# Mutating a nanobody against a Halobacillus DUF2007 protein

The target is a DUF2007 domain-containing protein from Halobacillus, possibly just one domain of it: MPIGNWFDQTQWELLFSTDDLNDYYGRLGTLKNEGIEVKTKTLSSGSAHGGGASIACIYQVFVRKPILHQASEALEM

The starting nanobody, numbered sequentially along the chain rather than by an antibody scheme: QVQLQESGGGLVQAGGSLRLSCAASGRTFSINSMGWYRQAPGKERELVATIQSSGSTLYADSVRGRFTIARDNAKNTVYLQMNSLNPEDTAVYYCNAEAKTGDDGFNYAYWGQGTQVTVSS

Predicted starting complex, target first:
């Protein structure tokens, strides 16, 4: 068997998305307190340069697949 | 890997000021955001302030008007100026960064080891 298939069990899954920066950082703090590893992605409304002050953003947080239920429980989702 | 080096913590009298610094170093990376969290004994870690690469800032209500976050993008360094300190600001302060360290389009969270700030009455 290819060794790579055994290690692919640690895929990243989307835990949540939010456009609220307070919600985003609040939940990141909770996940850190639980020792949960995360990675994130910031999606913007494109590459617009119109003043920069009003760009809408979506903040996405991902966790390892095996801990998805643990992470959801920590956030009371 | 991104490494975060904190400095500037210590003991200060109520009403005093401190300035925290945190420098990011490591292999190829771009930093989306940097910031500070704090944790007092028996409390959960809470956001203090963050700053995006765009310059956009966010402050906890408890520190608004007293603390100022600033960023030097050329040095990958974030600063927290803490004025009008009171004993309830006593905590371990942790530097945080969200940075891309590869080409997969994701930011990864990096944390410093923390620096103690103690405000005596």
């Amino acid at each position: 068997m290819p060794i790579g298939n055994w290690f692919d069990q640690t895929q990243w899954e989307l835990l949540f998305s939010t456009d609220d920066l307070n919600d985003y950082y609040g939940r990141l703090g909770t996940l850190k307190n639980e020792g949960i590893e995360v990675k994130t992605k910031t999606l913007s409304s494109g590459s617009a340069h119109g003043g920069g002050a009003s760009i809408a953003c979506i903040y996405q947080v991902f966790v390892r697949k095996p801990i998805l239920h643990q992470a959801s429980e920590a956030l009371e989702m | 890997q991104v490494q975060l080096q904190e400095s500037g913590g210590g003991l200060v009298q109520a009403g005093g000021s401190l300035r925290l610094s945190c420098a990011a170093s490591g292999r190829t990376f771009s930093i989306n955001s940097m910031g500070w969290y704090r944790q007092a004994p028996g409390k959960e870690r809470e956001l203090v302030a963050t700053i995006q690469s765009s310059g956009s800032t966010l402050y906890a209500d408890s520190v608004r008007g007293r603390f100022t976050i600033a960023r030097d993008n050329a040095k990958n360094t974030v600063y927290l100026q803490m004025n009008s300190l009171n004993p309830e600001d006593t905590a371990v302060y942790y530097c945080n960064a969200e940075a891309k360290t590869g080409d997969d389009g994701f930011n990864y969270a990096y944390w410093g080891q923390g620096t103690q700030v103690t405000v005596s009455s």

Every structure and binding outcome described here was computed, and none was measured.

1. Q52F+N107T+Y108A+A109D reduced predicted binding relative to the starting design. These mutations put an aromatic ring in the binder's CDR2 loop, while removing one from CDR3 and adding a negative charge there. Neither the start nor the variant could be placed on the target with confidence, so there were no reliable contacts to explain the difference. The starting design remained the incumbent, the best design so far.

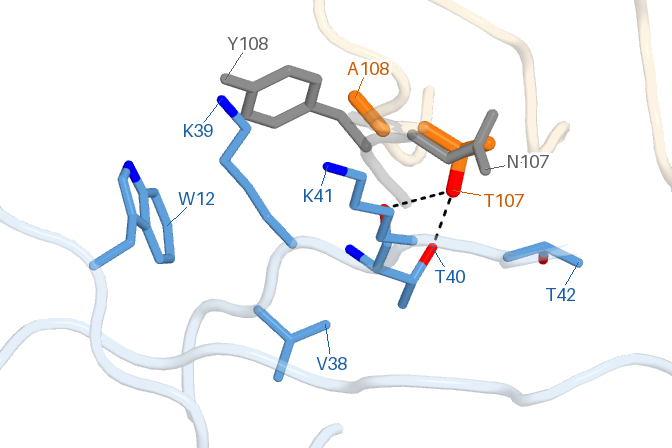
N107T and Y108A near target residues Trp12 and Val38 to Thr42, with old side chains in gray, new ones in orange and the target's residues in blue. Each close-up shows one of several predicted models, with close polar atoms joined by dashes; the discussion ignores those that don't recur across predictions.

2. D104S+F106L+Y108G+A109D was also expected to hurt. All four mutations lay in CDR3, which gave up two aromatic side chains and had an aspartate moved from position 104 to 109. The binding mode was still uncertain, and no single mutation could be blamed.

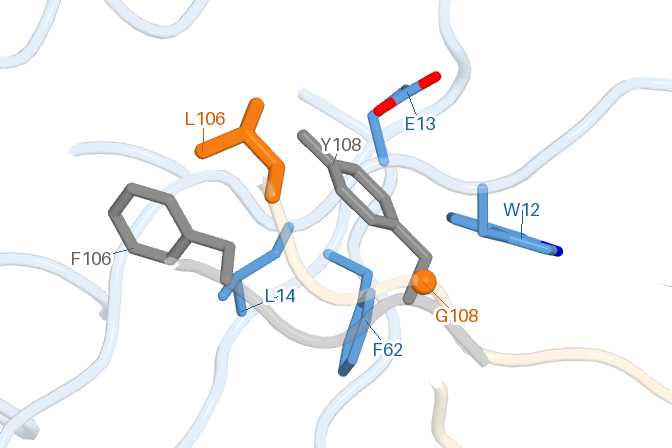
F106L and Y108G, with the old binder laid onto the new pose, near target Trp12, Glu13, Leu14 and Phe62.

3. With N107Y alone, predicted binding was reduced. A small polar amide in CDR3 became a large aromatic side chain, but the models offered no dependable picture of what either one touched. The mutation was dropped.

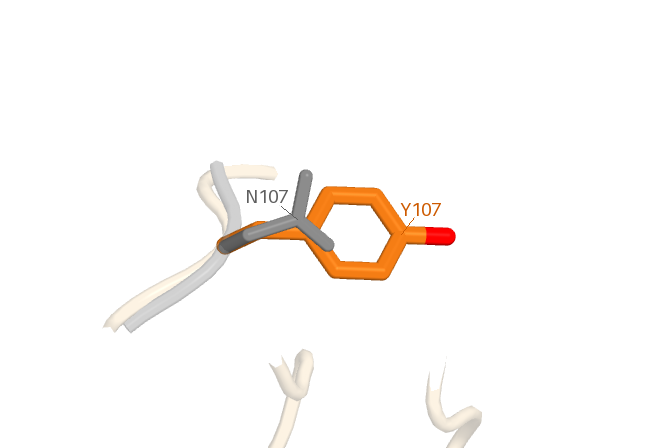
N107Y, with the old binder laid onto the new pose and no target residue close enough to be drawn.

4. L58I, in CDR2, was expected to hurt. Isoleucine has the same size and greasy character as leucine but branches closer to the backbone. With the nanobody still lacking a settled position on the target, the result had no structural explanation, and the start stayed in place.

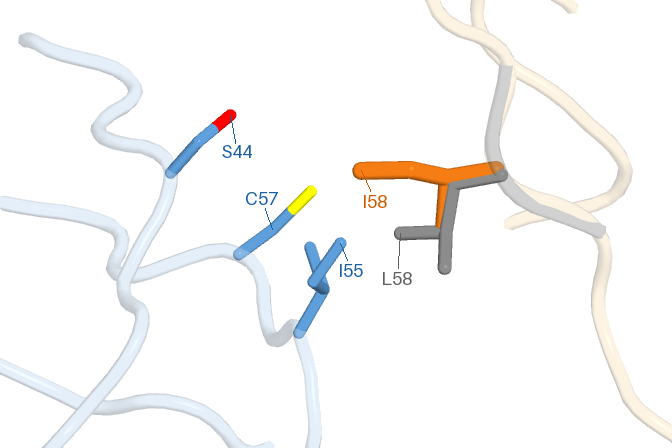
L58I, with the old binder laid onto the new pose, near target Ser44, Ile55 and Cys57.

5. A109L improved predicted binding by a large margin. The alanine design had no trustworthy binding mode, whereas the variant settled onto the target with its new CDR3 leucine against Leu28, in a target helix, and Val38, in a loop. Both are hydrophobic, and leucine reaches well beyond alanine's methyl group. The likely reading is that it filled the space beside them and gave CDR3 an anchor. This variant became the incumbent.

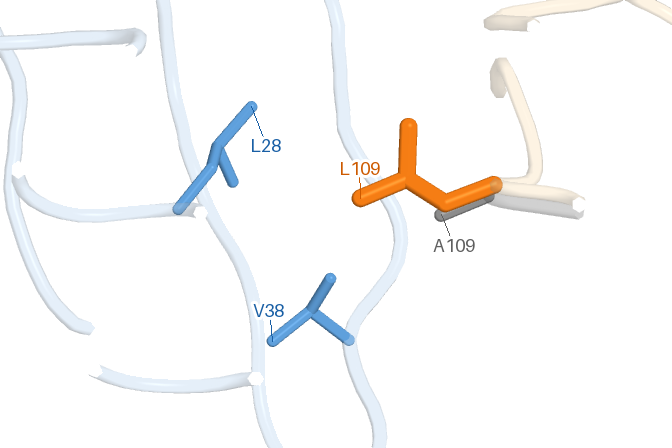
A109L beside target Leu28 and Val38.

6. N107Y, now tried on the Leu109 design, sharply reduced predicted binding. The binder's Asn107 had formed a backbone-to-backbone hydrogen bond with Thr40, in a target strand, and had also rested against that residue. Tyrosine kept the hydrogen bond, which needs no particular side chain, but lost the close fit. The ring may have been harder to accommodate in this version of the binder, although that small change in contacts hardly accounted for so large a drop. Asn107 stayed.

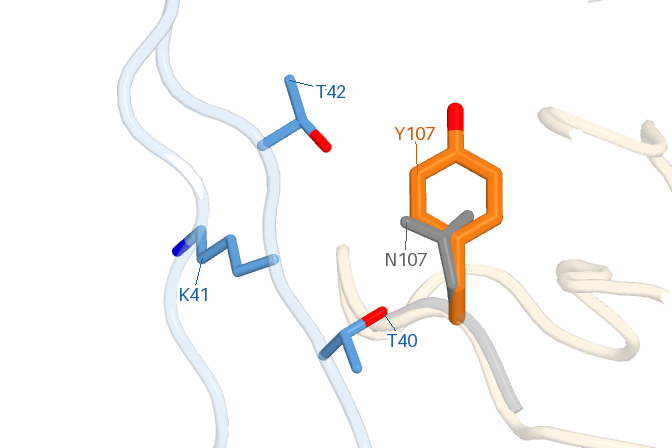
N107Y alongside target Thr40, Lys41 and Thr42.

7. N107F was expected to hurt too, though less severely. Like tyrosine, phenylalanine preserved the backbone bond to target Thr40 and gave up the packing against it. Elsewhere, the binder's Ser33 came to lie against target Tyr25, and its Glu98 gained a hydrogen bond to the same tyrosine. Those additions did not translate into a better design, so the incumbent stood.

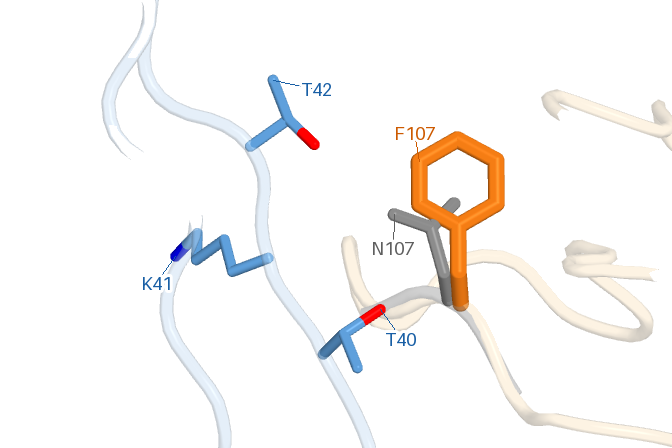
N107F alongside target Thr40, Lys41 and Thr42.

8. Y108D improved predicted binding. The binder's Tyr108 had leaned on Lys39, in a target strand, and the aspartate formed a salt bridge with it instead. A ring can cover the hydrocarbon stretch of a lysine, but a carboxylate can pair with its charged tip, which seemed to suit this site better. Nearby CDR3 residues also gained: Asp104 made its own salt bridge to Lys39, Phe106 reached target Trp12, and Asn107 added a hydrogen bond to target Thr40. The benefit may therefore have come partly from the whole loop sitting better. Asp108 was carried forward.

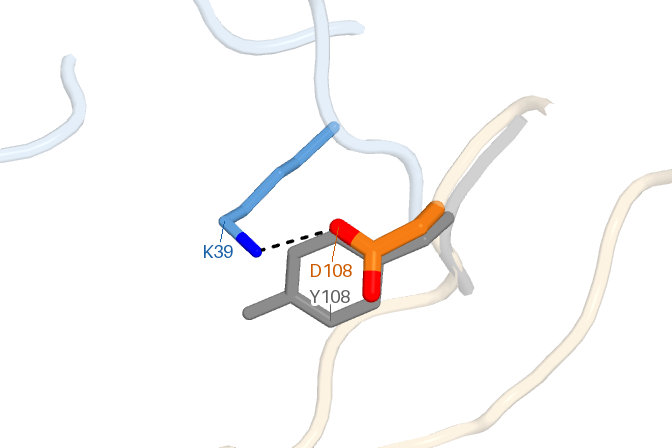
Y108D next to target Lys39.

9. T28I+S56I+L58A+N107Y was expected to help, and it became the new incumbent. Binder position 28, in CDR1, had no lasting contact with the target before or after. In CDR2, Ile56 just grazed the target's helical Leu21, where serine had made no consistent contact, while Ala58 kept leucine's contact with Leu21 and lost the one with Asn22. Tyr107 retained the backbone bond to target Thr40 and replaced asparagine's additional hydrogen bond with packing. Unchanged binder residues gained contacts as well: Asn32 hydrogen-bonded to target Thr42, Ser33 met target Tyr25, and Gln52 hydrogen-bonded to target Tyr59. Perhaps the nanobody had seated itself a little differently, but no single mutation could take the credit. N107Y had been unfavorable alone in earlier backgrounds, so either its effect depended on its surroundings or the other mutations outweighed it.

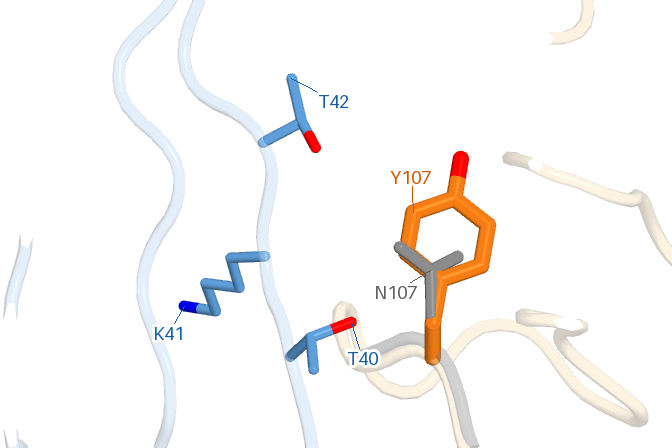
N107Y alongside target Thr40, Lys41 and Thr42.

10. N32H+S33T+T50Q+G105A left predicted binding essentially unchanged. In CDR1, His32 kept asparagine's hydrogen bond to target Thr42 and added packing, while Thr33 added a hydrogen bond to the contact serine had made with target Tyr25. Gln50 in CDR2 lay against Tyr25 as threonine had, and Ala105 in CDR3 skimmed target Thr40 and Lys41 as glycine had. The binder's Ala58 also reached Tyr25, but its Glu98 lost a hydrogen bond to that residue. Gains and losses may have canceled out, and none of the mutations was kept.

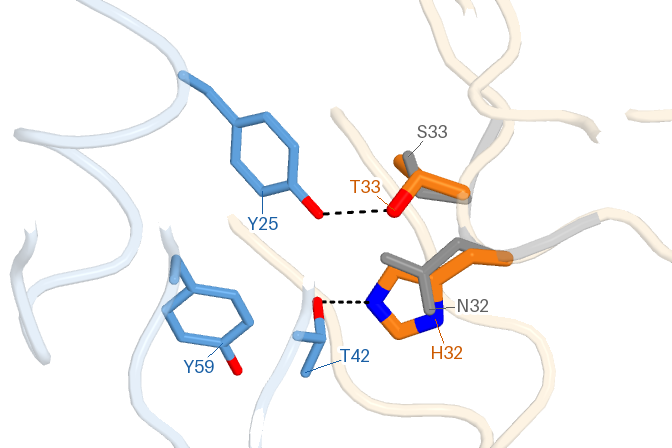
N32H and S33T with target Tyr25, Thr42 and Tyr59.

11. I56V made no appreciable difference to predicted binding. Valine is one carbon smaller than isoleucine, and both only brushed target Leu21. A CDR2 residue this far out on the rim of the interface probably had little to lose from being trimmed. The incumbent kept Ile56.

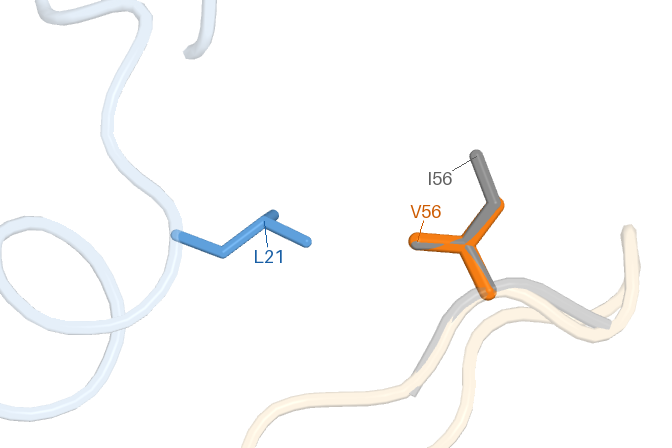
I56V near target Leu21.

12. After Y107F, predicted binding was about the same. Removing the hydroxyl cost the binder its packing against target Thr40, but the backbone hydrogen bond survived. In this background, then, neither the hydroxyl nor that packing appeared to contribute much. Tyr107 was retained.

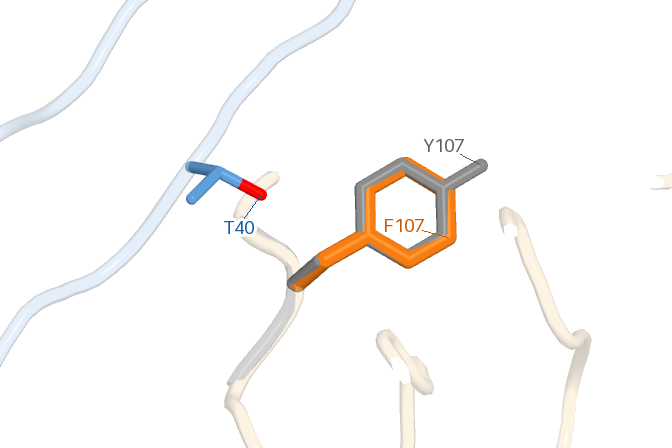
Y107F beside target Thr40.

13. F106L was expected neither to help nor to hurt. The binder's Phe106 had nestled among Trp12, Lys39, Lys41 and Phe62, all on target strands. Aromatic rings and the hydrocarbon parts of lysine side chains make a good surface for a greasy residue. Leucine no longer reached Trp12 but held the other contacts, suggesting that a hydrophobic side chain mattered more here than a ring did. Phe106 stayed.

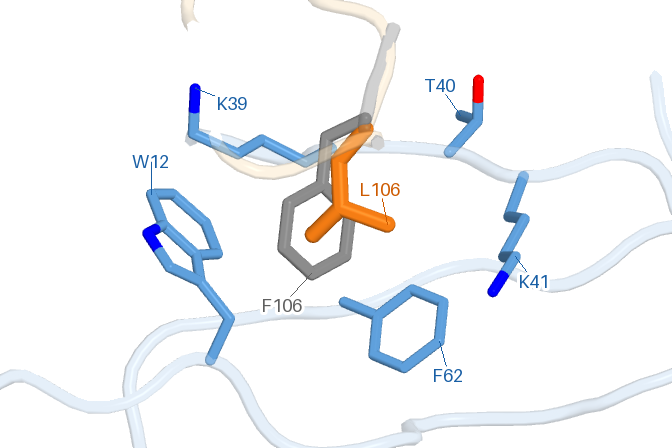
F106L among target Trp12, Lys39, Thr40, Lys41 and Phe62.

14. Y59E+E98Y+G105N+Y107S greatly reduced predicted binding, and the variant could no longer be placed reliably on the target. In the incumbent, the binder's Tyr59 in CDR2 had made a hydrogen bond through its backbone to target Asn22. In CDR3, Gly105 had lightly touched target Thr40 and Lys41, and Tyr107 had held the backbone bond and packing with Thr40. Glu98 had hydrogen-bonded to target Tyr24, Tyr25 and Thr40 and lain against Tyr24, linking helix to strand. A carboxylate is well suited to such a cluster of hydroxyl-bearing residues, so replacing it with a bulky tyrosine was a plausible cause of the collapse. With four simultaneous mutations that remained a guess, and all were discarded.

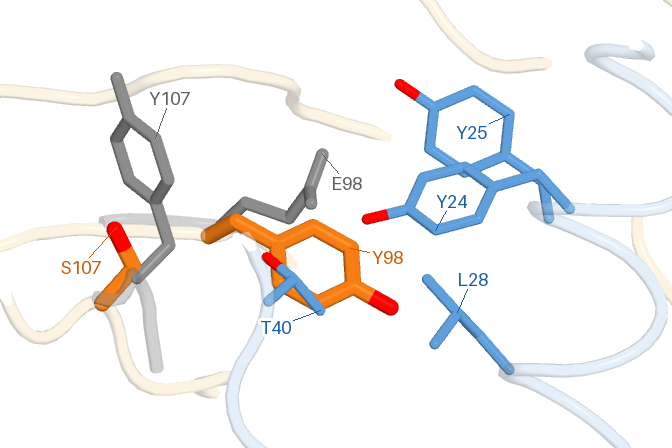
E98Y and Y107S, with the variant laid onto the earlier design's pose, near target Tyr24, Tyr25, Leu28 and Thr40.

15. F106E was expected to hurt badly. Of phenylalanine's contacts with target Trp12, Lys39, Lys41 and Phe62, glutamate kept only the one with Lys39, and it formed no salt bridge with either lysine. Since leucine had been tolerated, the likely problem was putting a charged group where hydrophobic cover was needed. The same Lys39 had paired well with the binder's Asp108, so a nearby lysine was evidently not enough to make an acid favorable. The incumbent stood.

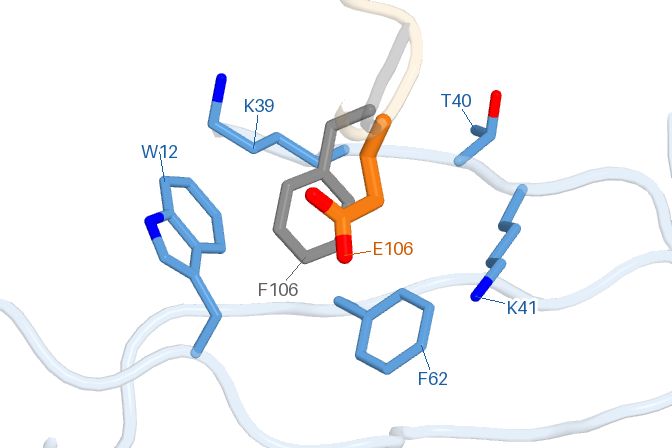
F106E among target Trp12, Lys39, Thr40, Lys41 and Phe62.

16. Predicted binding fell steeply with T57S+F106Y+D108I+L109F. In CDR2, Ser57 lost threonine's faint contact with target Leu21. In CDR3, Tyr106 held on to target Lys39, Lys41 and Phe62 but not Trp12, and Ile108 merely lay against Lys39 where aspartate had formed a salt bridge. Phe109 still touched target Leu28, but traded Val38 for Tyr25. Losing Trp12 had cost little with F106L, which made the missing salt bridge and the altered anchor at 109 the stronger suspects, though this trial could not separate them. The variant was set aside.

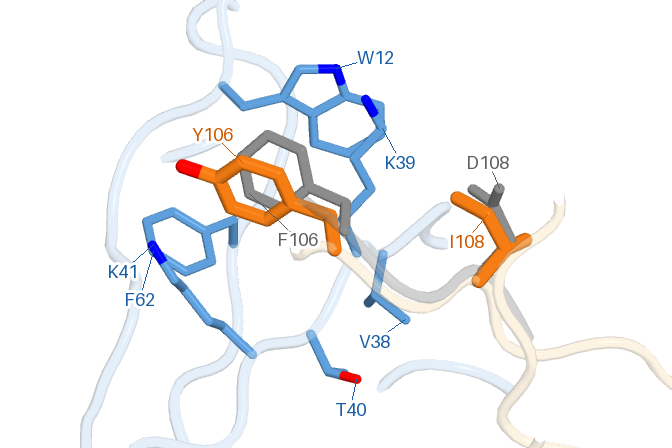
F106Y and D108I with target Trp12, Val38, Lys39, Thr40, Lys41 and Phe62.

17. N32L left predicted binding roughly where it was. The binder's Asn32 in CDR1 had hydrogen-bonded to target Thr42, whereas leucine, similar in shape but nonpolar, made only glancing contact. That bond was apparently dispensable, perhaps because water can satisfy an exposed polar group about as well. Asn32 was kept.

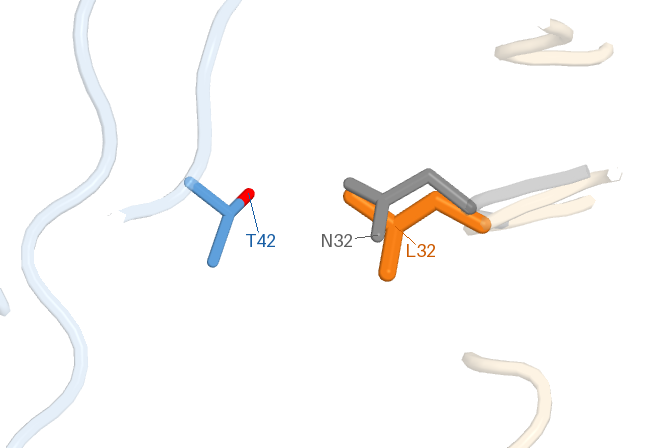
N32L near target Thr42.

The best design overall was the incumbent from trial 9, carrying T28I+S56I+L58A+N107Y+Y108D+A109L. Its predicted binding was far better than that of the start, and its interface was modelled with confidence.

The final sequence: QVQLQESGGGLVQAGGSLRLSCAASGRIFSINSMGWYRQAPGKERELVATIQSSGITAYADSVRGRFTIARDNAKNTVYLQMNSLNPEDTAVYYCNAEAKTGDDGFYDLYWGQGTQVTVSS

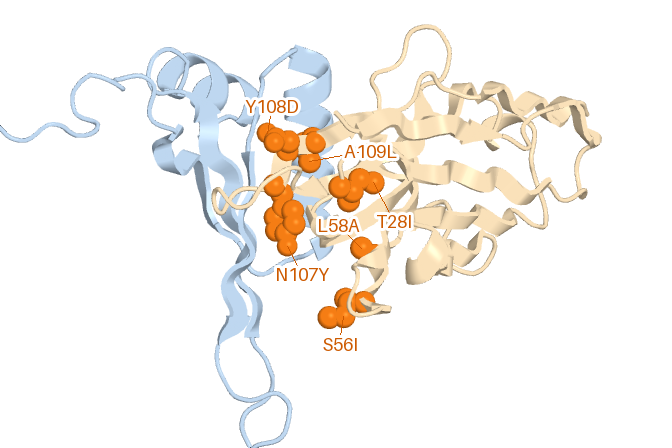
The whole final complex, with the target in pale blue, the binder in pale orange and the side chains that differ from the start as orange spheres.

On this target, the predictions favor a binder whose CDR3 lies along the strand holding Lys39 and Thr40 while reaching toward the neighboring helix. The clearest preferences are for leucine at binder position 109, against target Leu28 and Val38, and aspartate at 108, paired with target Lys39. Position 106 does best with a hydrophobic side chain, phenylalanine or leucine, over target Lys39, Lys41 and Phe62. Position 107 supplies a backbone hydrogen bond to target Thr40, and its best side chain appears to depend on the rest of the binder. The binder's Glu98, bonded to target Tyr24, Tyr25 and Thr40, looks worth preserving, though it was never mutated alone.

The rest of the modelled interface centers on the target helix. Target Tyr25 meets the binder's Ser33, Tyr37, Leu47, Thr50 and Gln52, while target Leu21 and Asn22 meet the binder's Ala58 and Tyr59. Framework residues Glu44, Arg45 and Trp111 cover target Lys32 and Asn33, although Arg45 brings a like charge close to that lysine. These framework positions went untested, and binder positions 32 and 56 tolerated the substitutions tried. The predictions argue against an acid at 106, against shrinking 109 back to alanine or giving up the charge at 108, and against assuming that an aromatic ring at 107 will carry over from one design to another.